Nanobody substitutions at a helical face of SirA

The binder covers a largely helical surface of SirA, the sporulation inhibitor of replication protein from Bacillaceae, where aromatic and aliphatic side chains lie among charged ones.

Target: MYEYSIYRIREEIANHYYHKSDILYRFLKEYESNKELLYLHGQFLYITNKFTQKIIELYLNKFLSKKISYKIEQSKIKIFNEKKSITLHINKNCINFRCESLHDAEELLFPVLRKFDPLLFVIGKKHINYGWISPITRLSNEQGNLVLYSSR

Starting nanobody: QVQLQESGGGLVQAGGSLRLSCAASGHTFSDNAMGWFRQAPGKEREFVGAIQVFIGFTSYADSVKDRFTISRDNAKNTVYLEMNNLKPEDTAVYYCAAAETLSIIRLRPSELDYWGQGTQVTVSS

Predicted complex (target, then binder):
């Protein structure tokens, strides 16, 4: 199982750093490790938008595939089909989730999240895997098992 | 990758003002946090202030807060340190430094990737 965090990035910041995702990644990792530092917290609040769990729930209800089910227990949401499941934890600053692979997230979760906000940035918790959930505008081909855009 | 050149140092009387410049070349200016550091004889290099060039966030050491201002001119790839109400204890070599980061780094010189050569500021009583 792999753990990921999803951040909602303000449009001006996303447009500037889309192809410089390593810079954004390093900042978010530094923030995750140093939440008590006021300078980092102030910068984090400037570059991100908040999540509202009720809005995420509305998007799940409206846009989730008929073959995919979900259950809500306060801030915890389980999304599943016959073969696979993903558990999300939603707070105002990020969404945390666990999955066996990002291909499961792409099947169960990411299509709905793209309709909610295409400027979501995903980072791995204990391994280096990060990138954008959506393309912005390009004619590039995706490589192999990569799920995230402008990723590493 | 980034080359930094300070200018504007010199001799000034206490209470006076001086503006230092740091011109950056060889890299995308807007990707950097840029900081000012200073070193008096026999002392460690100390943080003065920094700016994140793209988002414009600044921070300052307590000793210079309200007297010093950092600004930028993106057309010239330059940051400025405007120093007002100068005191003899501000006498030092002033260094410009940069790193490709969103965070404003003020804690340690070791966290900066590129350094200028320094410019002398001397404040006479």
């Amino acid at each position: 199982m792999y753990e990921y965090s999803i951040y909602r990035i303000r449009e001006e910041i996303a447009n500037h750093y889309y192809h410089k995702s390593d810079i954004l990644y390093r900042f978010l990792k530094e923030y995750e490790s140093n939440k008590e530092l006021l300078y980092l917290h102030g910068q984090f609040l400037y570059i991100t938008n908040k999540f509202t769990q009720k809005i995420i729930e509305l998007y799940l209800n409206k846009f989730l595939s008929k073959k995919i089910s979900y259950k809500i227990e306060q801030s915890k949401i389980k999304i599943f089909n016959e073969k696979k499941s993903i558990t999300l934890h939603i707070n105002k600053n990020c969404i945390n989730f666990r999955c066996e692979s990002l291909h499961d997230a792409e099947e169960l979760l990411f299509p709905v999240l793209r309709k909610f906000d295409p400027l979501l940035f995903v980072i791995g918790k204990k391994h280096i895997n990060y990138g954008w959930i959506s393309p912005i505008t390009r004619l590039s081909n995706e490589q192999g098992n990569l799920v995230l855009y402008s990723s590493r | 990758q980034v080359q930094l050149q300070e200018s504007g140092g010199g001799l000034v009387q206490a209470g006076g003002s001086l503006r230092l410049s740091c011109a950056a070349s060889g890299h995308t200016f807007s990707d950097n946090a840029m900081g000012w550091f200073r070193q008096a004889p026999g002392k460690e290099r100390e943080f003065v202030g920094a700016i994140q060039v793209f988002i414009g966030f600044t921070s300052y050491a307590d000793s210079v807060k309200d007297r010093f201002t950092i600004s930028r001119d993106n057309a010239k790839n330059t940051v400025y340190l405007e120093m007002n109400n100068l005191k003899p204890e501000d006498t030092a070599v002033y260094y410009c430094a940069a790193a490709e980061t969103l965070s404003i780094i003020r804690l340690r010189p070791s966290e900066l990737d590129y350094w200028g050569q320094g410019t002398q500021v001397t404040v006479s009583s």

Nanobody residues are numbered sequentially, without an antibody scheme. All structures and outcomes here are computed predictions, and none has been confirmed by experiment. Each mutant is built on the best design so far, which changes only when a substitution is kept.

The first mutant combines I55V and S59T in CDR2, where Ile55 rests against target Tyr46 and Ser59 grazes target Tyr39. With both made, binding is likely to be poorer. Val55 still reaches Tyr46 and Thr59 settles against Tyr39, but binder Phe54 loses target Tyr17 and binder Phe57 loses target Gly42. Either substitution might have shifted the loop.

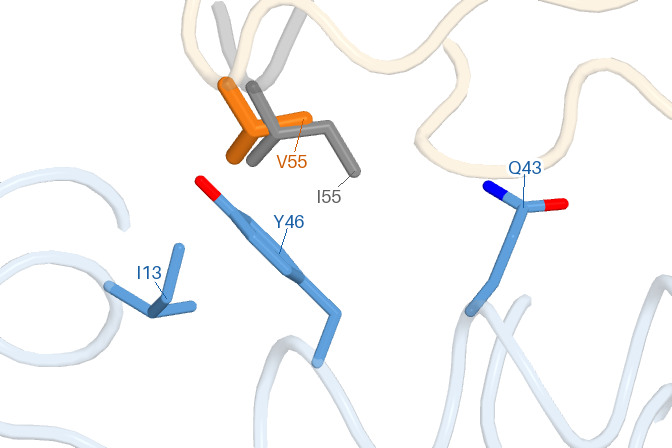
I55V beside target Ile13, Gln43 and Tyr46, with the old side chain gray, the new one orange and target residues blue. Throughout, dashed lines are the polar contacts of just the one model drawn; the discussion ignores those that don't recur across predictions.

S103D changes a CDR3 serine that lies against target Phe27 and hydrogen bonds to target Glu30. This mutant is predicted to bind far less well than the best design so far. It has no reliable pose, but a carboxylate here would plausibly repel Glu30.

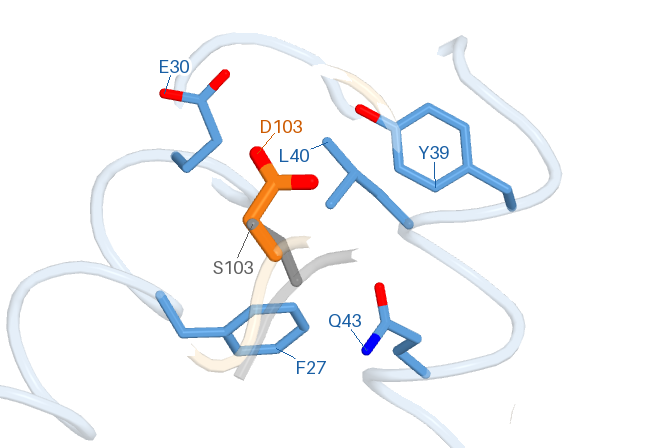
S103D with target Phe27, Glu30 and Gln43.

I104T alters a CDR3 residue whose backbone hydrogen bonds to target Gln43. The substitution greatly weakens the predicted association, and the binder cannot be placed with confidence. Threonine has the same backbone, so the isoleucine side chain may help position it.

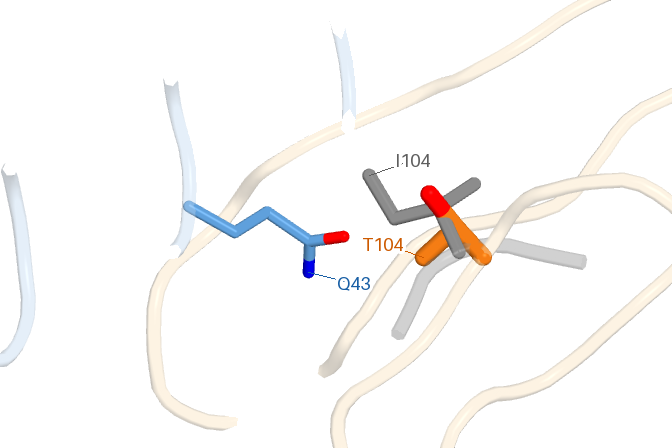
I104T with target Gln43.

F54I replaces a CDR2 ring nestled among target Glu12, Ile13, His16 and Tyr17. Binding is expected to be much poorer. No dependable pose emerges, perhaps because a branched aliphatic group cannot cover this patch as a broad, flat ring does.

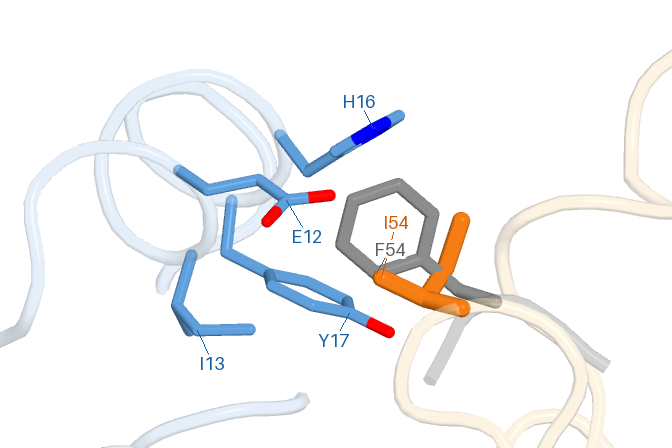
F54I among target Glu12, Ile13, His16 and Tyr17.

T101I changes a CDR3 threonine that only brushes target Ile23 and Arg26. In the prediction, this mutant underperforms the best design so far. Ile101 still brushes Ile23. Binder Ile55 gains contact with target Gln43 and binder Glu100 forms a salt bridge with target Lys20, but binder Ile104 loses its backbone bond to Gln43. The extra bulk may displace the loop.

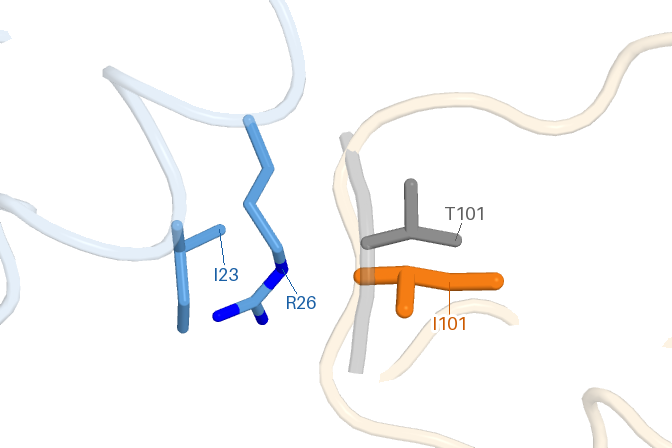
T101I near target Ile23 and Arg26.

S103Y and R106W come together in CDR3, replacing the serine bonded to target Glu30 and an arginine with no lasting target contact. The pair sharply weakens the modelled association, leaving no trustworthy pose. Crowding by the large rings is plausible, though their effects cannot be separated.

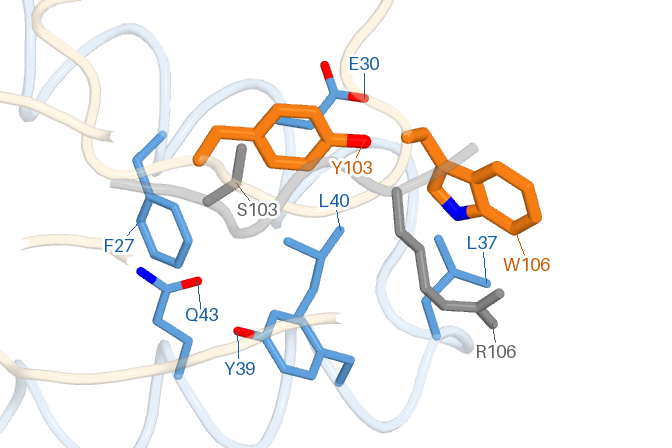
S103Y and R106W with target Phe27, Glu30, Leu37 and Leu40.

F57I is paired with E100D. Phe57 in CDR2 lies across target Gly42, Gln43 and Tyr46, while Glu100 in CDR3 makes a backbone hydrogen bond to target Arg26. Binding is likely to be far poorer. The pose is too uncertain to read. Losing the ring could leave a gap, but shortening the acid could also matter.

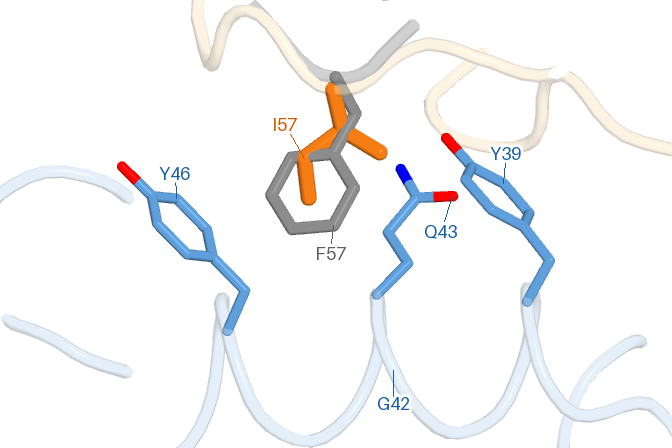
F57I with target Gly42, Gln43 and Tyr46.

T101Y returns to the threonine at the edge of target Ile23 and Arg26. This mutant is predicted to fall well short of the best design so far, and it has no reliable pose. Together with T101I, it suggests that this position has little room for growth.

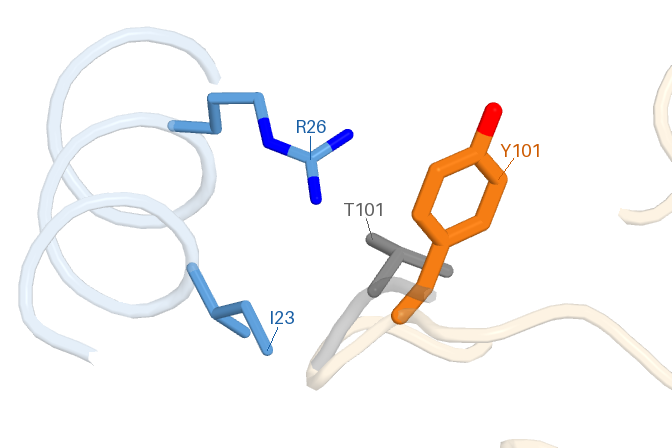
T101Y near target Ile23 and Arg26.

R106K exchanges the CDR3 arginine, which has no steady target partner, for another positive residue. The substitution strengthens the predicted association and is kept. Lys106 has no steady partner either, so the contacts do not explain the gain.

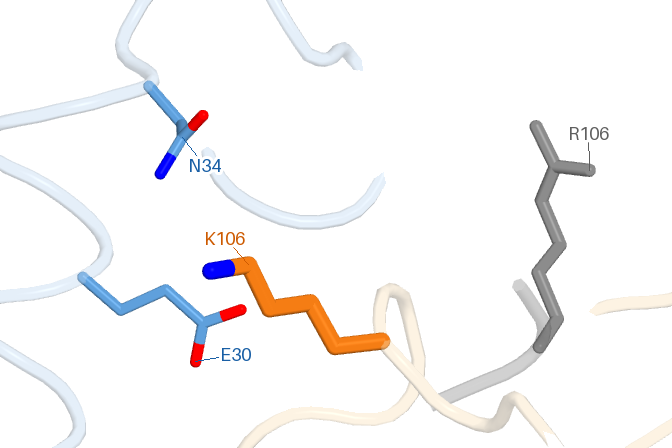
R106K near target Glu30 and Asn34, with the old binder laid onto the new pose.

F57I now appears with L102I. Phe57 covers target Gly42, Gln43 and Tyr46, and Leu102 in CDR3 sits among target Tyr17, Ile23, Leu24 and Phe27, with its backbone bonded to Gln43. Binding is expected to be much poorer. Ile102 keeps the same partners, Ile57 loses Gly42, and binder Ile55 gains target Ile13. The lost ring or the altered branching may spoil the fit, but neither is tested alone.

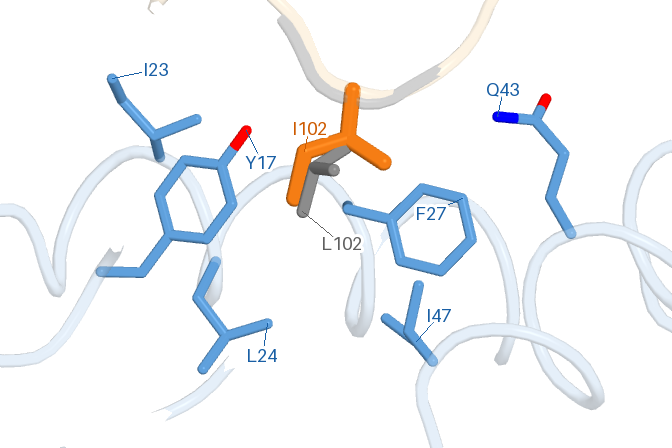
L102I among target Tyr17, Ile23, Leu24 and Phe27.

S103F removes the hydroxyl that bonds to target Glu30. The mutant is predicted to trail the best design so far by a wide margin, with no credible pose. Acidic and aromatic replacements alike have fared badly, which suggests a need for a small, neutral hydrogen bond donor.

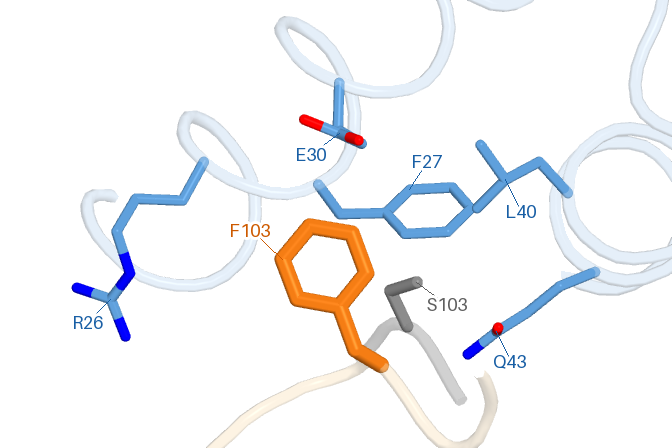
S103F with target Phe27, Glu30 and Gln43.

E100R and L107R both change CDR3. Glu100 bonds to target Arg26 through its backbone, and Leu107 has no persistent target contact. Together they strengthen the modelled association, and both are kept. Arg100 retains the backbone bond, lies against target Ile23 and forms a salt bridge with target Asp22, although it comes close to the like charge of Arg26. Arg107 pairs with target Glu30. Binder Asp31 gains contact with Ile23 but loses a hydrogen bond to target His16, and binder Ile104 now leans on target Gln43. Pairing with the target's acids probably helps, though neither arginine can be credited alone.

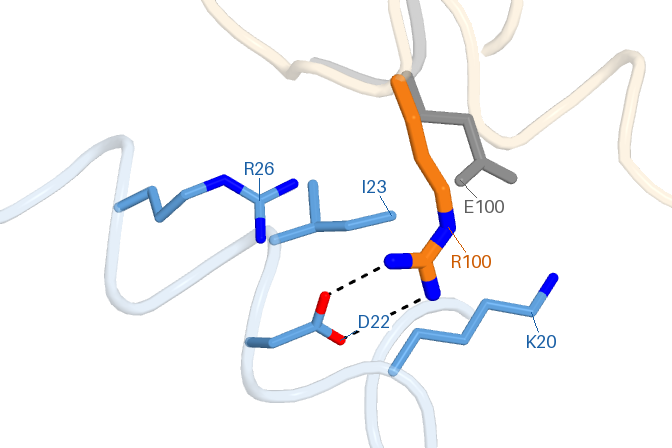
E100R with target Lys20, Asp22, Ile23 and Arg26.

I104W enlarges a residue that now touches target Tyr39 and Gln43 and bonds to Gln43 through its backbone. Binding is likely to be poorer. Trp104 still touches Gln43 but loses Tyr39 and the hydrogen bond. Binder Ile55 trades Gln43 for target Ile13, while binder Phe57 and Leu102 lose target Gly42 and Ile23, respectively. Given I104T too, the site seems to prefer a medium-sized hydrophobic group.

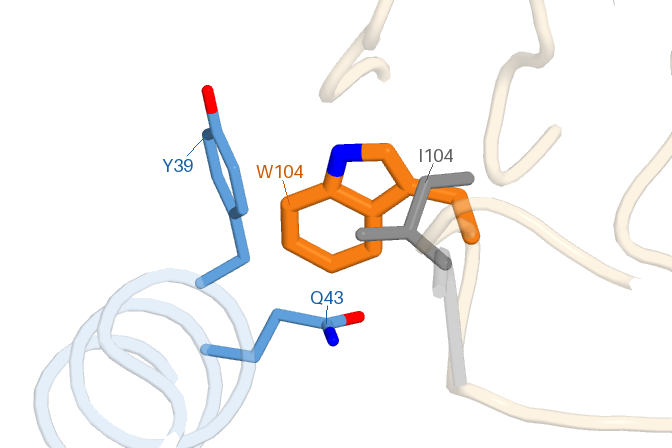
I104W with target Tyr39 and Gln43.

T58D changes a CDR2 threonine that just grazes target Tyr39. This mutant is predicted to bind far less well than the best design so far. Asp58 makes no steady target contact, and binder Ile104 no longer leans on target Gln43. These small changes do not readily explain so large a drop.

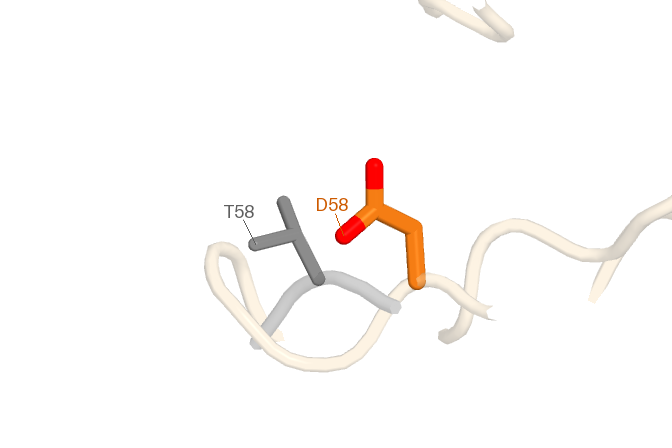
T58D, with no target residue close enough to be drawn.

I105S replaces a CDR3 isoleucine lying against target Glu30, Leu37 and Leu40. The substitution strengthens the predicted association and is kept. Ser105 hydrogen bonds to Glu30, keeps Leu40 and touches target Tyr39 instead of Leu37. A hydroxyl probably suits the neighboring carboxylate better than a hydrocarbon does.

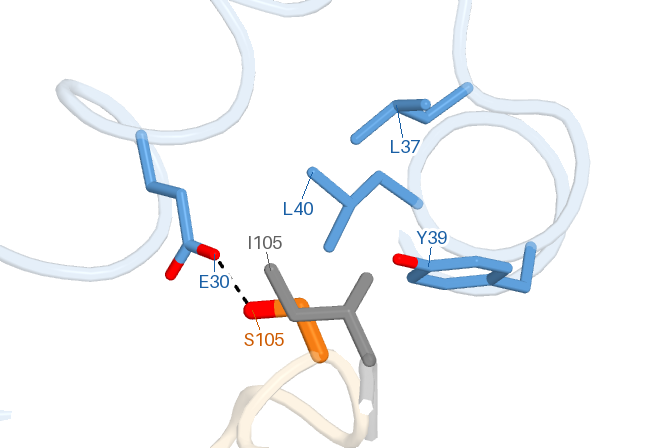
I105S with target Glu30, Leu37, Tyr39 and Leu40.

The best design overall carries E100R, I105S, R106K and L107R. It has a confidently modelled interface and is predicted to bind far better than the starting nanobody. In this structure, Lys106 takes over from Arg107 in the salt bridge to target Glu30.

Final nanobody: QVQLQESGGGLVQAGGSLRLSCAASGHTFSDNAMGWFRQAPGKEREFVGAIQVFIGFTSYADSVKDRFTISRDNAKNTVYLEMNNLKPEDTAVYYCAAARTLSISKRRPSELDYWGQGTQVTVSS

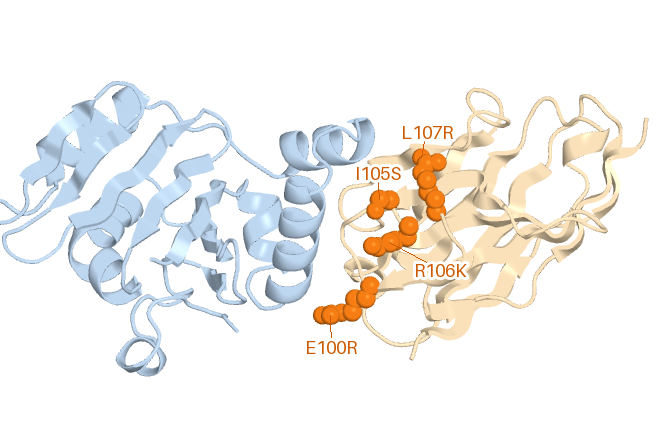
The final complex, with the target pale blue, the binder pale orange and side chains that differ from the start as orange spheres.

The predictions favor a binder with a hydrophobic center. That means an aromatic ring at 54 against target Ile13, His16 and Tyr17, and leucine at 102 among target Tyr17, Ile23, Leu24 and Phe27. They also support keeping binder Ile55 and Phe57 by target Tyr46, although the evidence for 55, 57 and 102 comes from paired substitutions. Isoleucine suits 104, and the backbones at 102 and 104 both bond to target Gln43.

Around that center, the predictions favor small hydroxyl side chains at 103 and 105 facing target Glu30, lysine at 106, and arginines introduced together at 100 and 107, with Arg100 reaching target Asp22. Binder Gln52 bonded to target Tyr17 and binder Asp31 paired with target Lys20 are present in both the starting and final models, but were never varied. The changes to avoid, on these predictions, are aspartate at 58 or 103, added bulk at 101, 103 or 104, threonine at 104, and loss of the ring at 54.